# Shaping a minibinder against an anti-anti-sigma factor

The target is an anti-anti-sigma factor from Pseudonocardia: MTRPRPHTHVMLVEKREHPTGAVLLTIHGEIDAATSPALERRLRDYSGTTDRVVLDLREVTFLSVHAITMLTATHTHAASRGTALQLIVGRGSPVERALLVTDRLHPSPLAITITDER

The starting design is a helical minibinder of 87 residues: MEDEIEFYLLLAMEVFKHIENREALKRMGFTDEEIEELIREALEEMDRVAERIPGLPSAERVLYLLREFYRRRKGFSLEMFREFVRQ

Predicted structure:
Amino acid sequence: MTRPRPHTHVMLVEKREHPTGAVLLTIHGEIDAATSPALERRLRDYSGTTDRVVLDLREVTFLSVHAITMLTATHTHAASRGTALQLIVGRGSPVERALLVTDRLHPSPLAITITDER
Amino acid sequence: MEDEIEFYLLLAMEVFKHIENREALKRMGFTDEEIEELIREALEEMDRVAERIPGLPSAERVLYLLREFYRRRKGFSLEMFREFVRQ
């Protein structure tokens, strides 16, 4: 009998800085309770240090309700420090669906750009 | 409505991920009690939806099934869960 492998959640974050000072974070994988704390820390690191953080979620394959709650709280925190948080979401993606169905039951102030571009 | 059912299904998937990822969460410093609270919070939301949508199982029933899937090393999918809900 082979040893069972534990499930491993992978979330990769790629950072780019725009010449205007905006920060772009491209996220890969799943955002849930296991990966949210690391993402939350990174977003909080930029709050108050830049005018805008763009969180590109087009390569995210799962976004939990817990993670949406974290993003909503982080948006509010960042805004209080002068930093706008903006989400890029692929049309027809699992992230778009999660955000839309959650928003209908628990409206949120998240700034979402839905795009067909890759 | 359809959106409420989708939200319920999203919550069920989230519960399964907490069950599946218990060891990873513990390595990150979560206690067993904190993990159970994450599960409880999602289940409470599921029950609120089930109160409004006839035919959706209670969150307690769903939790039982998700733990059985995990215990038997079966994968969980939305297709499997949709089949269960139709019973």

The binder's first helix lies across the site. Its F7, L10 and L11 cover a largely hydrophobic patch formed by target F62, V65, A98, V101, T102 and L105, beside the positively charged R97 and R104. Farther along, it meets the target's backbone at V65 and H66, the polar H9 and E30, and a small nonpolar surface at A33, A34 and P37.

All structures and outcomes here are computer predictions of how the two proteins meet, and none has been measured. Each trial alters the reference, meaning the best design so far, and is compared with it.

## M28L/F30L

What happens when two binder residues around the end of helix 1 become leucine?

The variant is a poorer predicted binder and is set aside. In the reference, M28 rests against target A34 and P37, and F30 against P37. Leucine keeps both positions hydrophobic but changes their shape. The variant cannot be placed reliably on the target, and neither substitution can be blamed individually.

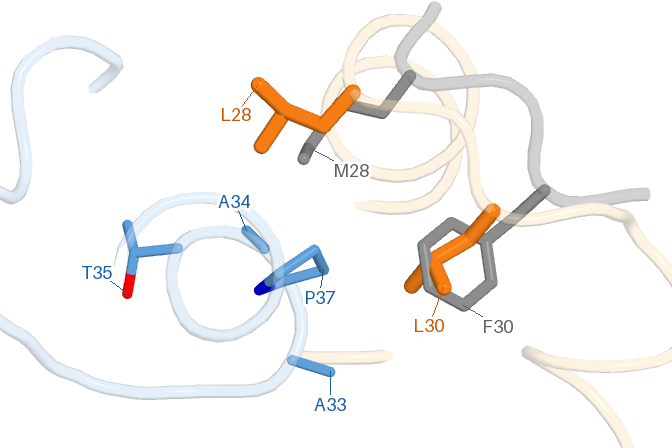
M28L/F30L near target A34 and P37, with old side chains in gray, new ones in orange and target residues in blue. The close-ups each come from a single predicted structure, whose polar contacts are dashed; the text counts only contacts that most of the models share.

## L38M

How does methionine fare at binder position 38, in helix 2?

It makes a much poorer predicted binder, so L38 stays. The leucine only grazes target A33 and H66, too little to explain why the variant has no dependable docking position. Its branched shape may help brace the binder's own helices.

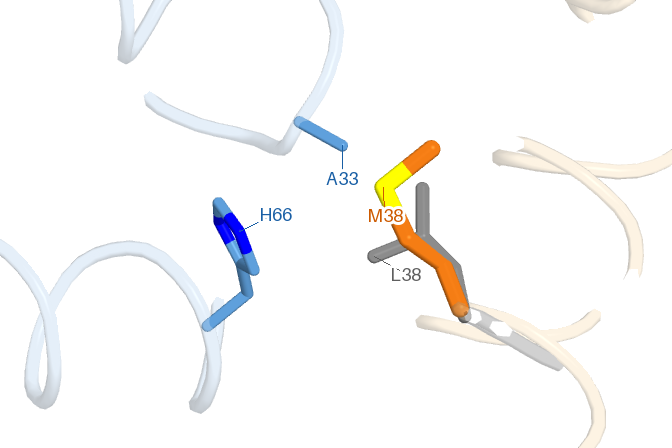
L38M beside target A33 and H66.

## M13Q/M28Y

What comes of replacing both methionines in the body of helix 1?

The result is a poorer predicted binder, and the reference stands. Binder M13 lies against target F62, and M28 against A34 and P37. Glutamine brings polarity to the first contact and tyrosine brings bulk to the second. Either could matter, and the new complex is too uncertain to say which.

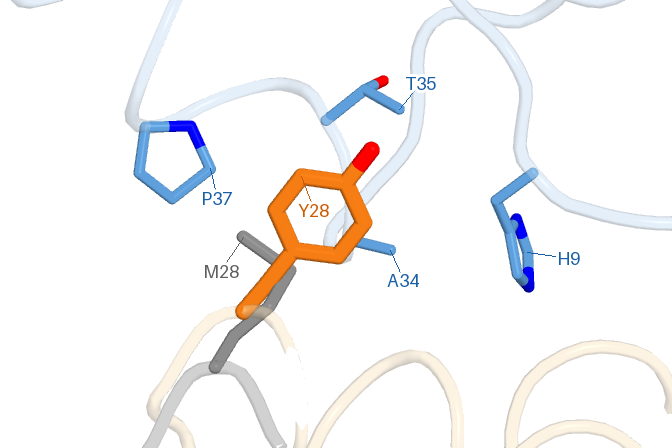
M28Y near target A34, T35 and P37.

## E14S

What does serine do in the middle of the binder's first helix?

This variant is a far poorer predicted binder and is dropped. E14 sits against target S64 and V65 and hydrogen-bonds to the backbone of V65 and H66. Backbone NH groups at the start of a helix are good partners for a carboxylate. Serine, short and uncharged, probably cannot take over that role, and no reliable complex emerges.

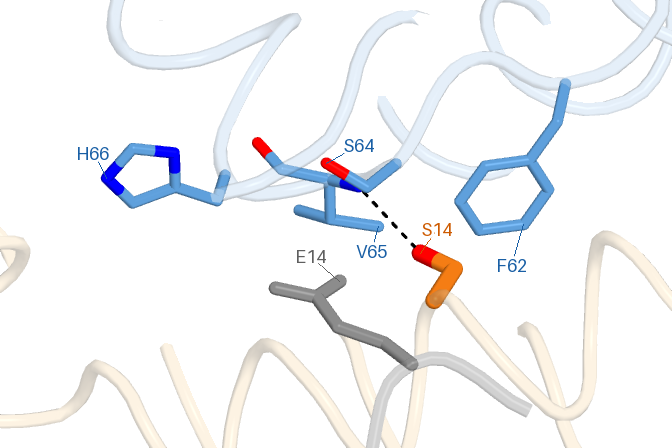
E14S beside target S64, V65 and H66.

## F7I

How does isoleucine compare with phenylalanine at binder position 7?

It gives a much poorer predicted binder, and F7 remains. The ring spans target V65, V101, T102 and L105. With isoleucine the placement becomes uncertain, which suggests that hydrophobicity is insufficient without the ring's reach and breadth.

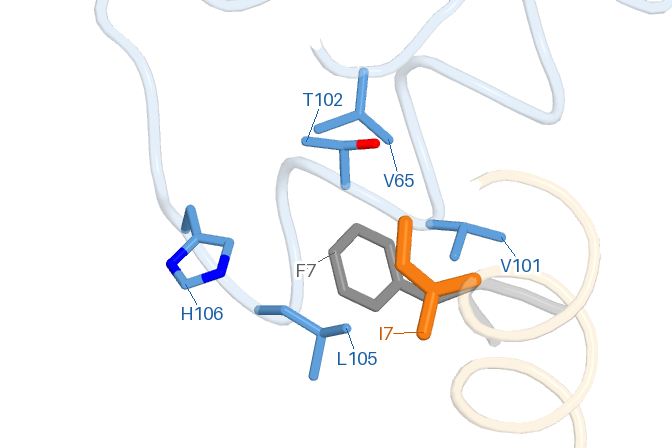
F7I among target V65, V101, T102 and L105.

## E14S/E45N

What if the serine at 14 is paired with asparagine in helix 2?

The pair yields a far poorer predicted binder, with no trustworthy pose, and is discarded. Besides giving up the carboxylate at 14, it alters binder E45, which hydrogen-bonds to target H106. E14S alone already causes a large decline, so little can be learned about E45N.

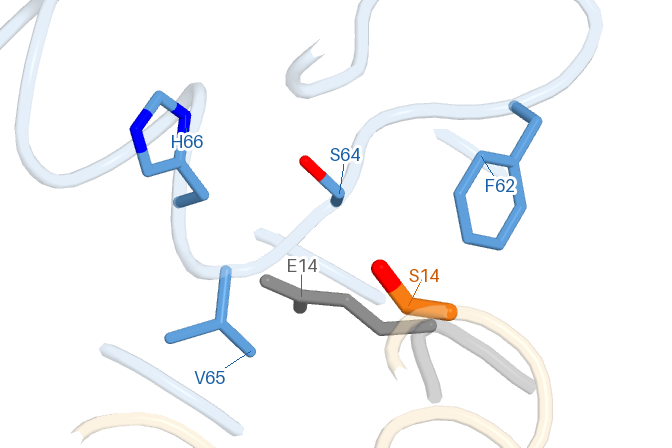
E14S near target S64, V65 and H66, with the variant laid onto the earlier design's pose.

## N21D

What follows from a negative charge at binder position 21?

The design becomes a poorer predicted binder, so N21 is retained. Its amide touches and hydrogen-bonds to target H9. Aspartate has nearly the same shape, but cannot donate a hydrogen bond and may be repelled by nearby target D32. The variant's pose is too doubtful to confirm either idea.

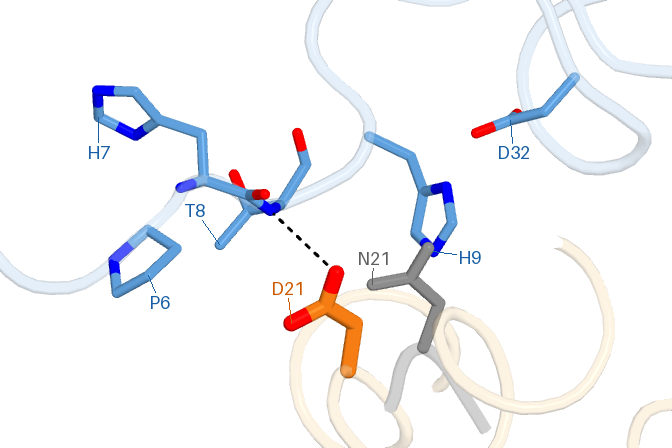
N21D near target H7, H9 and D32.

## M28G

What happens when binder position 28 has no side chain at all?

The variant is a better predicted binder, and M28G enters the reference. Methionine's contacts with target A34 and P37 disappear, and glycine makes no lasting replacement, so contacts do not explain the gain. Glycine often suits the turn at the end of a helix, and may let the following loop settle more easily.

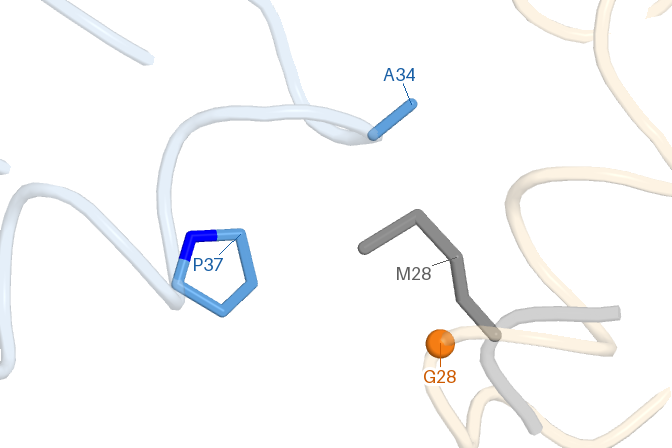
M28G near target A34 and P37.

## F7N

How does a small polar residue do at binder position 7?

Asparagine makes a much poorer predicted binder and is not adopted. In this reference, F7 touches target H106 as well as V65, V101, T102 and L105. N7 holds none of them, and the binder docks differently, consistent with the ring acting as an anchor.

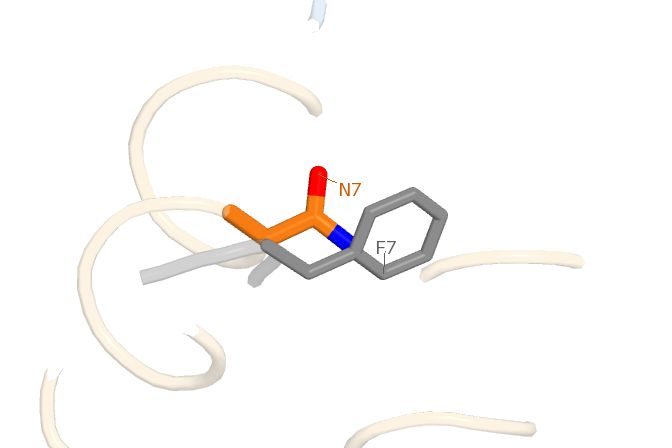
F7N, with the old binder laid onto the variant's pose.

## M13Q

What does glutamine at binder position 13 do by itself?

It produces a far poorer predicted binder, so M13 stays. Both side chains lie against target F62, leaving the decline unexplained by contacts alone. An amide may be a less favorable partner for the ring in these surroundings, which include binder K17 one turn away.

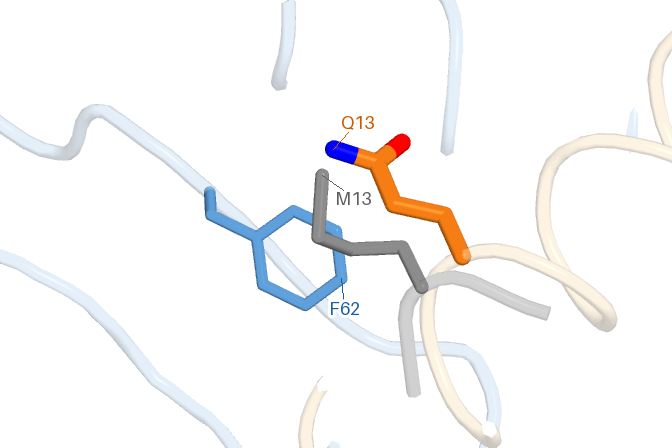
M13Q beside target F62.

## L9Y

What is the effect of tyrosine at binder position 9?

The outcome is a poorer predicted binder, and L9 is kept. Neither residue has a persistent contact with the target. Elsewhere, binder H18 gains contact with target A33 and L38 with H66, so added contacts need not mean improvement. The larger ring may disturb the binder's own packing.

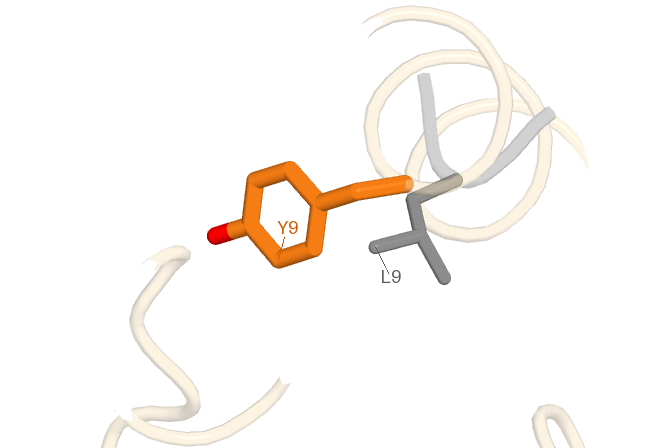
L9Y on the binder.

## L10F/R73W

What about aromatic rings at binder position 10 and at loop position 73?

Together they make a much poorer predicted binder, and neither is carried forward. L10 nestles among target F62, V65 and A98, whereas R73 only brushes P4. Crowding at position 10 is plausible, but the complex is uncertain and the tryptophan could also be responsible.

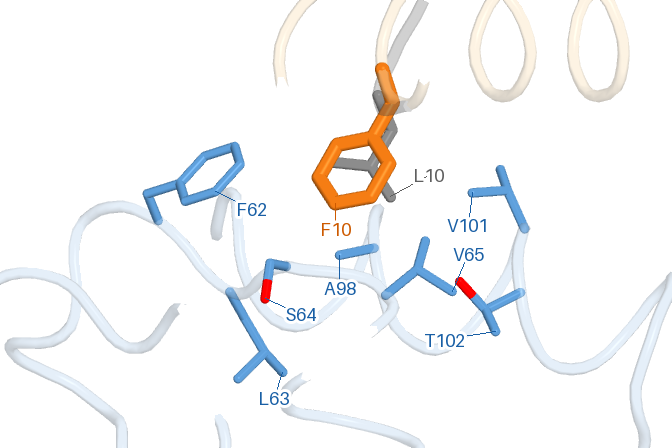
L10F among target F62, V65 and A98, with the variant laid onto the earlier design's pose.

## F7Y

What does adding a hydroxyl to the ring at binder position 7 do?

The variant is about as good a predicted binder as the reference, which keeps F7. Tyrosine preserves the packing against target V65, V101, T102 and L105, while the contact with H106 becomes a hydrogen bond. Binder L38 also comes against H66. Set beside isoleucine and asparagine, this points to the aromatic ring as the important feature.

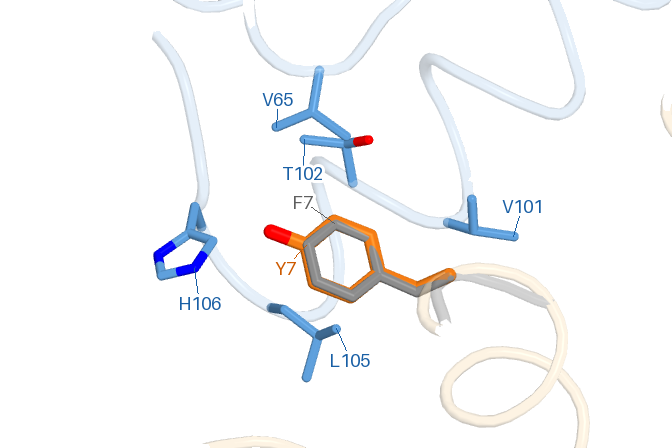
F7Y among target V65, V101, T102, L105 and H106.

## M80L

How does leucine fare at position 80, in the binder's fourth helix?

It gives an essentially equivalent predicted binder, and the reference is unchanged. Neither side chain steadily touches the target, and this exchange of similar hydrophobic residues appears to be tolerated.

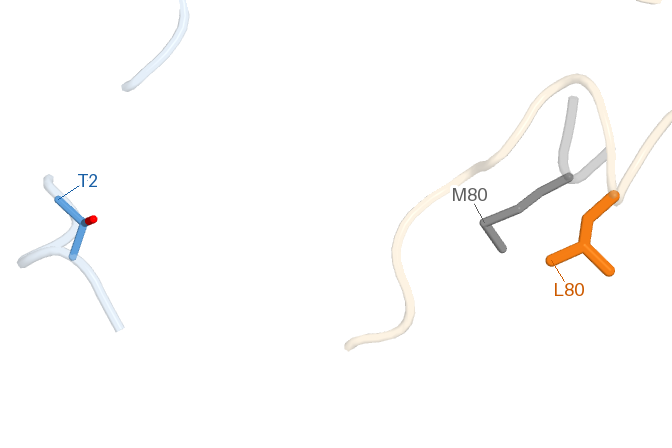
M80L, with target T2 drawn.

## E14D

What happens when the acid at binder position 14 is shortened by one carbon?

The design is a far better predicted binder, and E14D joins M28G in the reference. Aspartate retains the hydrogen bonds to the backbone of target V65 and H66 and still touches V65, though no longer S64. Binder K17 gains a salt bridge and packing with target D32, and F76 reaches F62, while E6 leaves V101. Unlike serine, aspartate keeps the carboxylate, and its shorter, less flexible side chain may seat the helix more favorably.

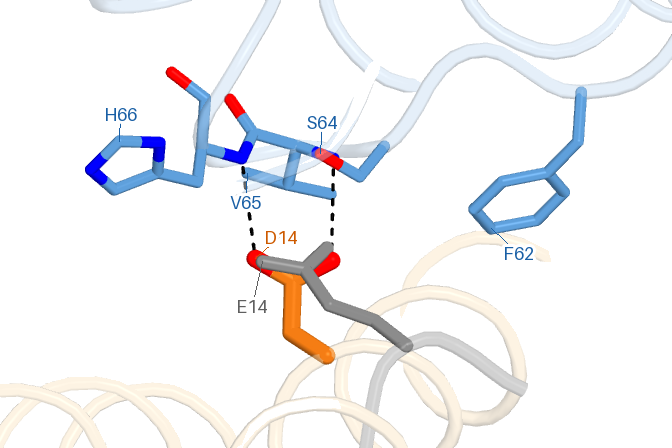
E14D beside target S64, V65 and H66.

## E4D/H18G

What comes of shortening one helix 1 side chain and removing another?

This is a much poorer predicted binder, and both substitutions are left behind. Binder E4 rests on target L105, which D4 hardly reaches. H18's faint contacts with A33 and H66 vanish, and D14 loses its packing on V65, although L38 gains H66. Glycine within a helix can loosen it, but the two effects cannot be separated here.

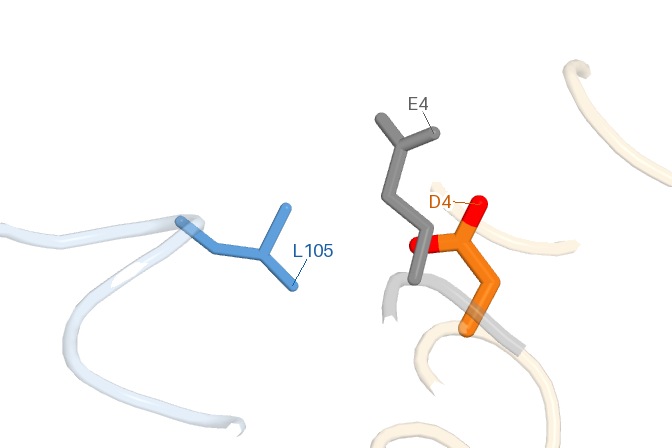
E4D beside target L105.

## M13Q with D14 in place

How does glutamine at 13 behave now that its binder neighbor is aspartate?

Once again it makes a far poorer predicted binder, and the reference holds. Q13 touches target F62 just as M13 does, so the contacts still offer no explanation. Shortening residue 14 has not removed the penalty.

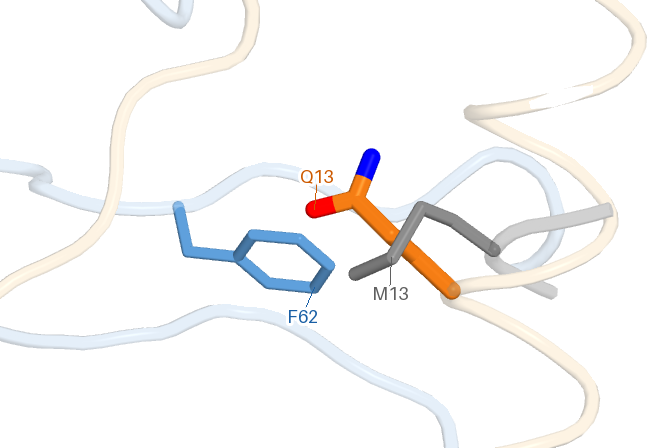
M13Q next to target F62.

## M13Q/K17N

What if the same glutamine comes with asparagine one helical turn away?

The combination is a better predicted binder and becomes the reference. Q13 stays against target F62. Binder K17 had salt bridges to E30 and D32 and lay against D32 and F62; N17 instead hydrogen-bonds to H9. Binder E20 and N21 gain contact with target H7. D14 now packs against H66 and keeps its hydrogen bond to that backbone, but loses the one to V65.

Since M13Q alone is strongly unfavorable, K17N accounts for the reversal. Perhaps the shorter, neutral residue lets the helix settle toward H7 and H9 in a way that accommodates glutamine. K17N is not tried alone, so whether Q13 contributes anything is unknown.

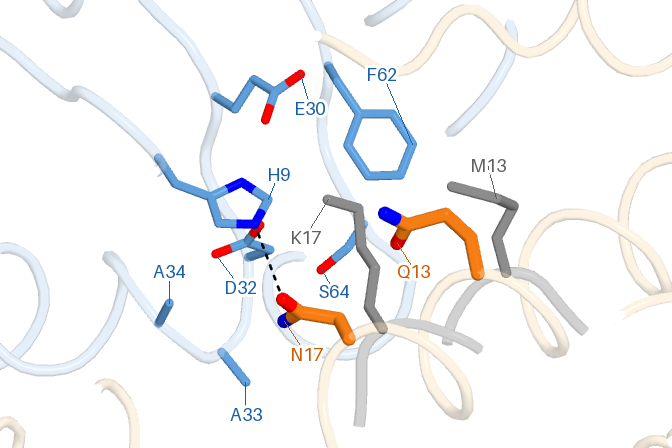
M13Q/K17N near target H9, E30, D32 and F62.

## The resulting design

The best design overall carries M13Q/E14D/K17N/M28G: MEDEIEFYLLLAQDVFNHIENREALKRGGFTDEEIEELIREALEEMDRVAERIPGLPSAERVLYLLREFYRRRKGFSLEMFREFVRQ

It is a far better predicted binder than the starting design, and its interface is modelled with confidence.

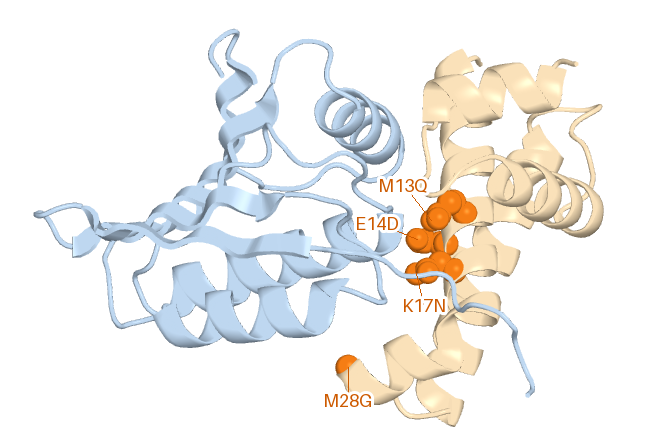
The whole final complex, with the target in pale blue, the binder in pale orange and side chains that differ from the start as orange spheres.

## What this target wants

The predictions favor a helix that covers the target's hydrophobic patch with an aromatic ring at binder position 7, either phenylalanine or tyrosine, supported by leucines at 10 and 11. They favor a short acid at 14, aimed at the backbone around target H66, and neutral amides at 17 and 21 facing H9. Glycine is preferred to methionine at 28, and leucine to methionine at 38.

The final model also pairs binder D3 and E6 with the target's arginines, E45 with H106, L25 with A33 and A34, F30 with P37 and H66, and F76 with F62, though none of these binder positions is tested alone.

The predictions argue against isoleucine or asparagine at 7, tyrosine at 9, serine at 14, aspartate at 21, and glutamine at 13 while lysine remains at 17. Positions 13 and 17 are best judged together, and an extra contact or salt bridge does not by itself make a better predicted binder.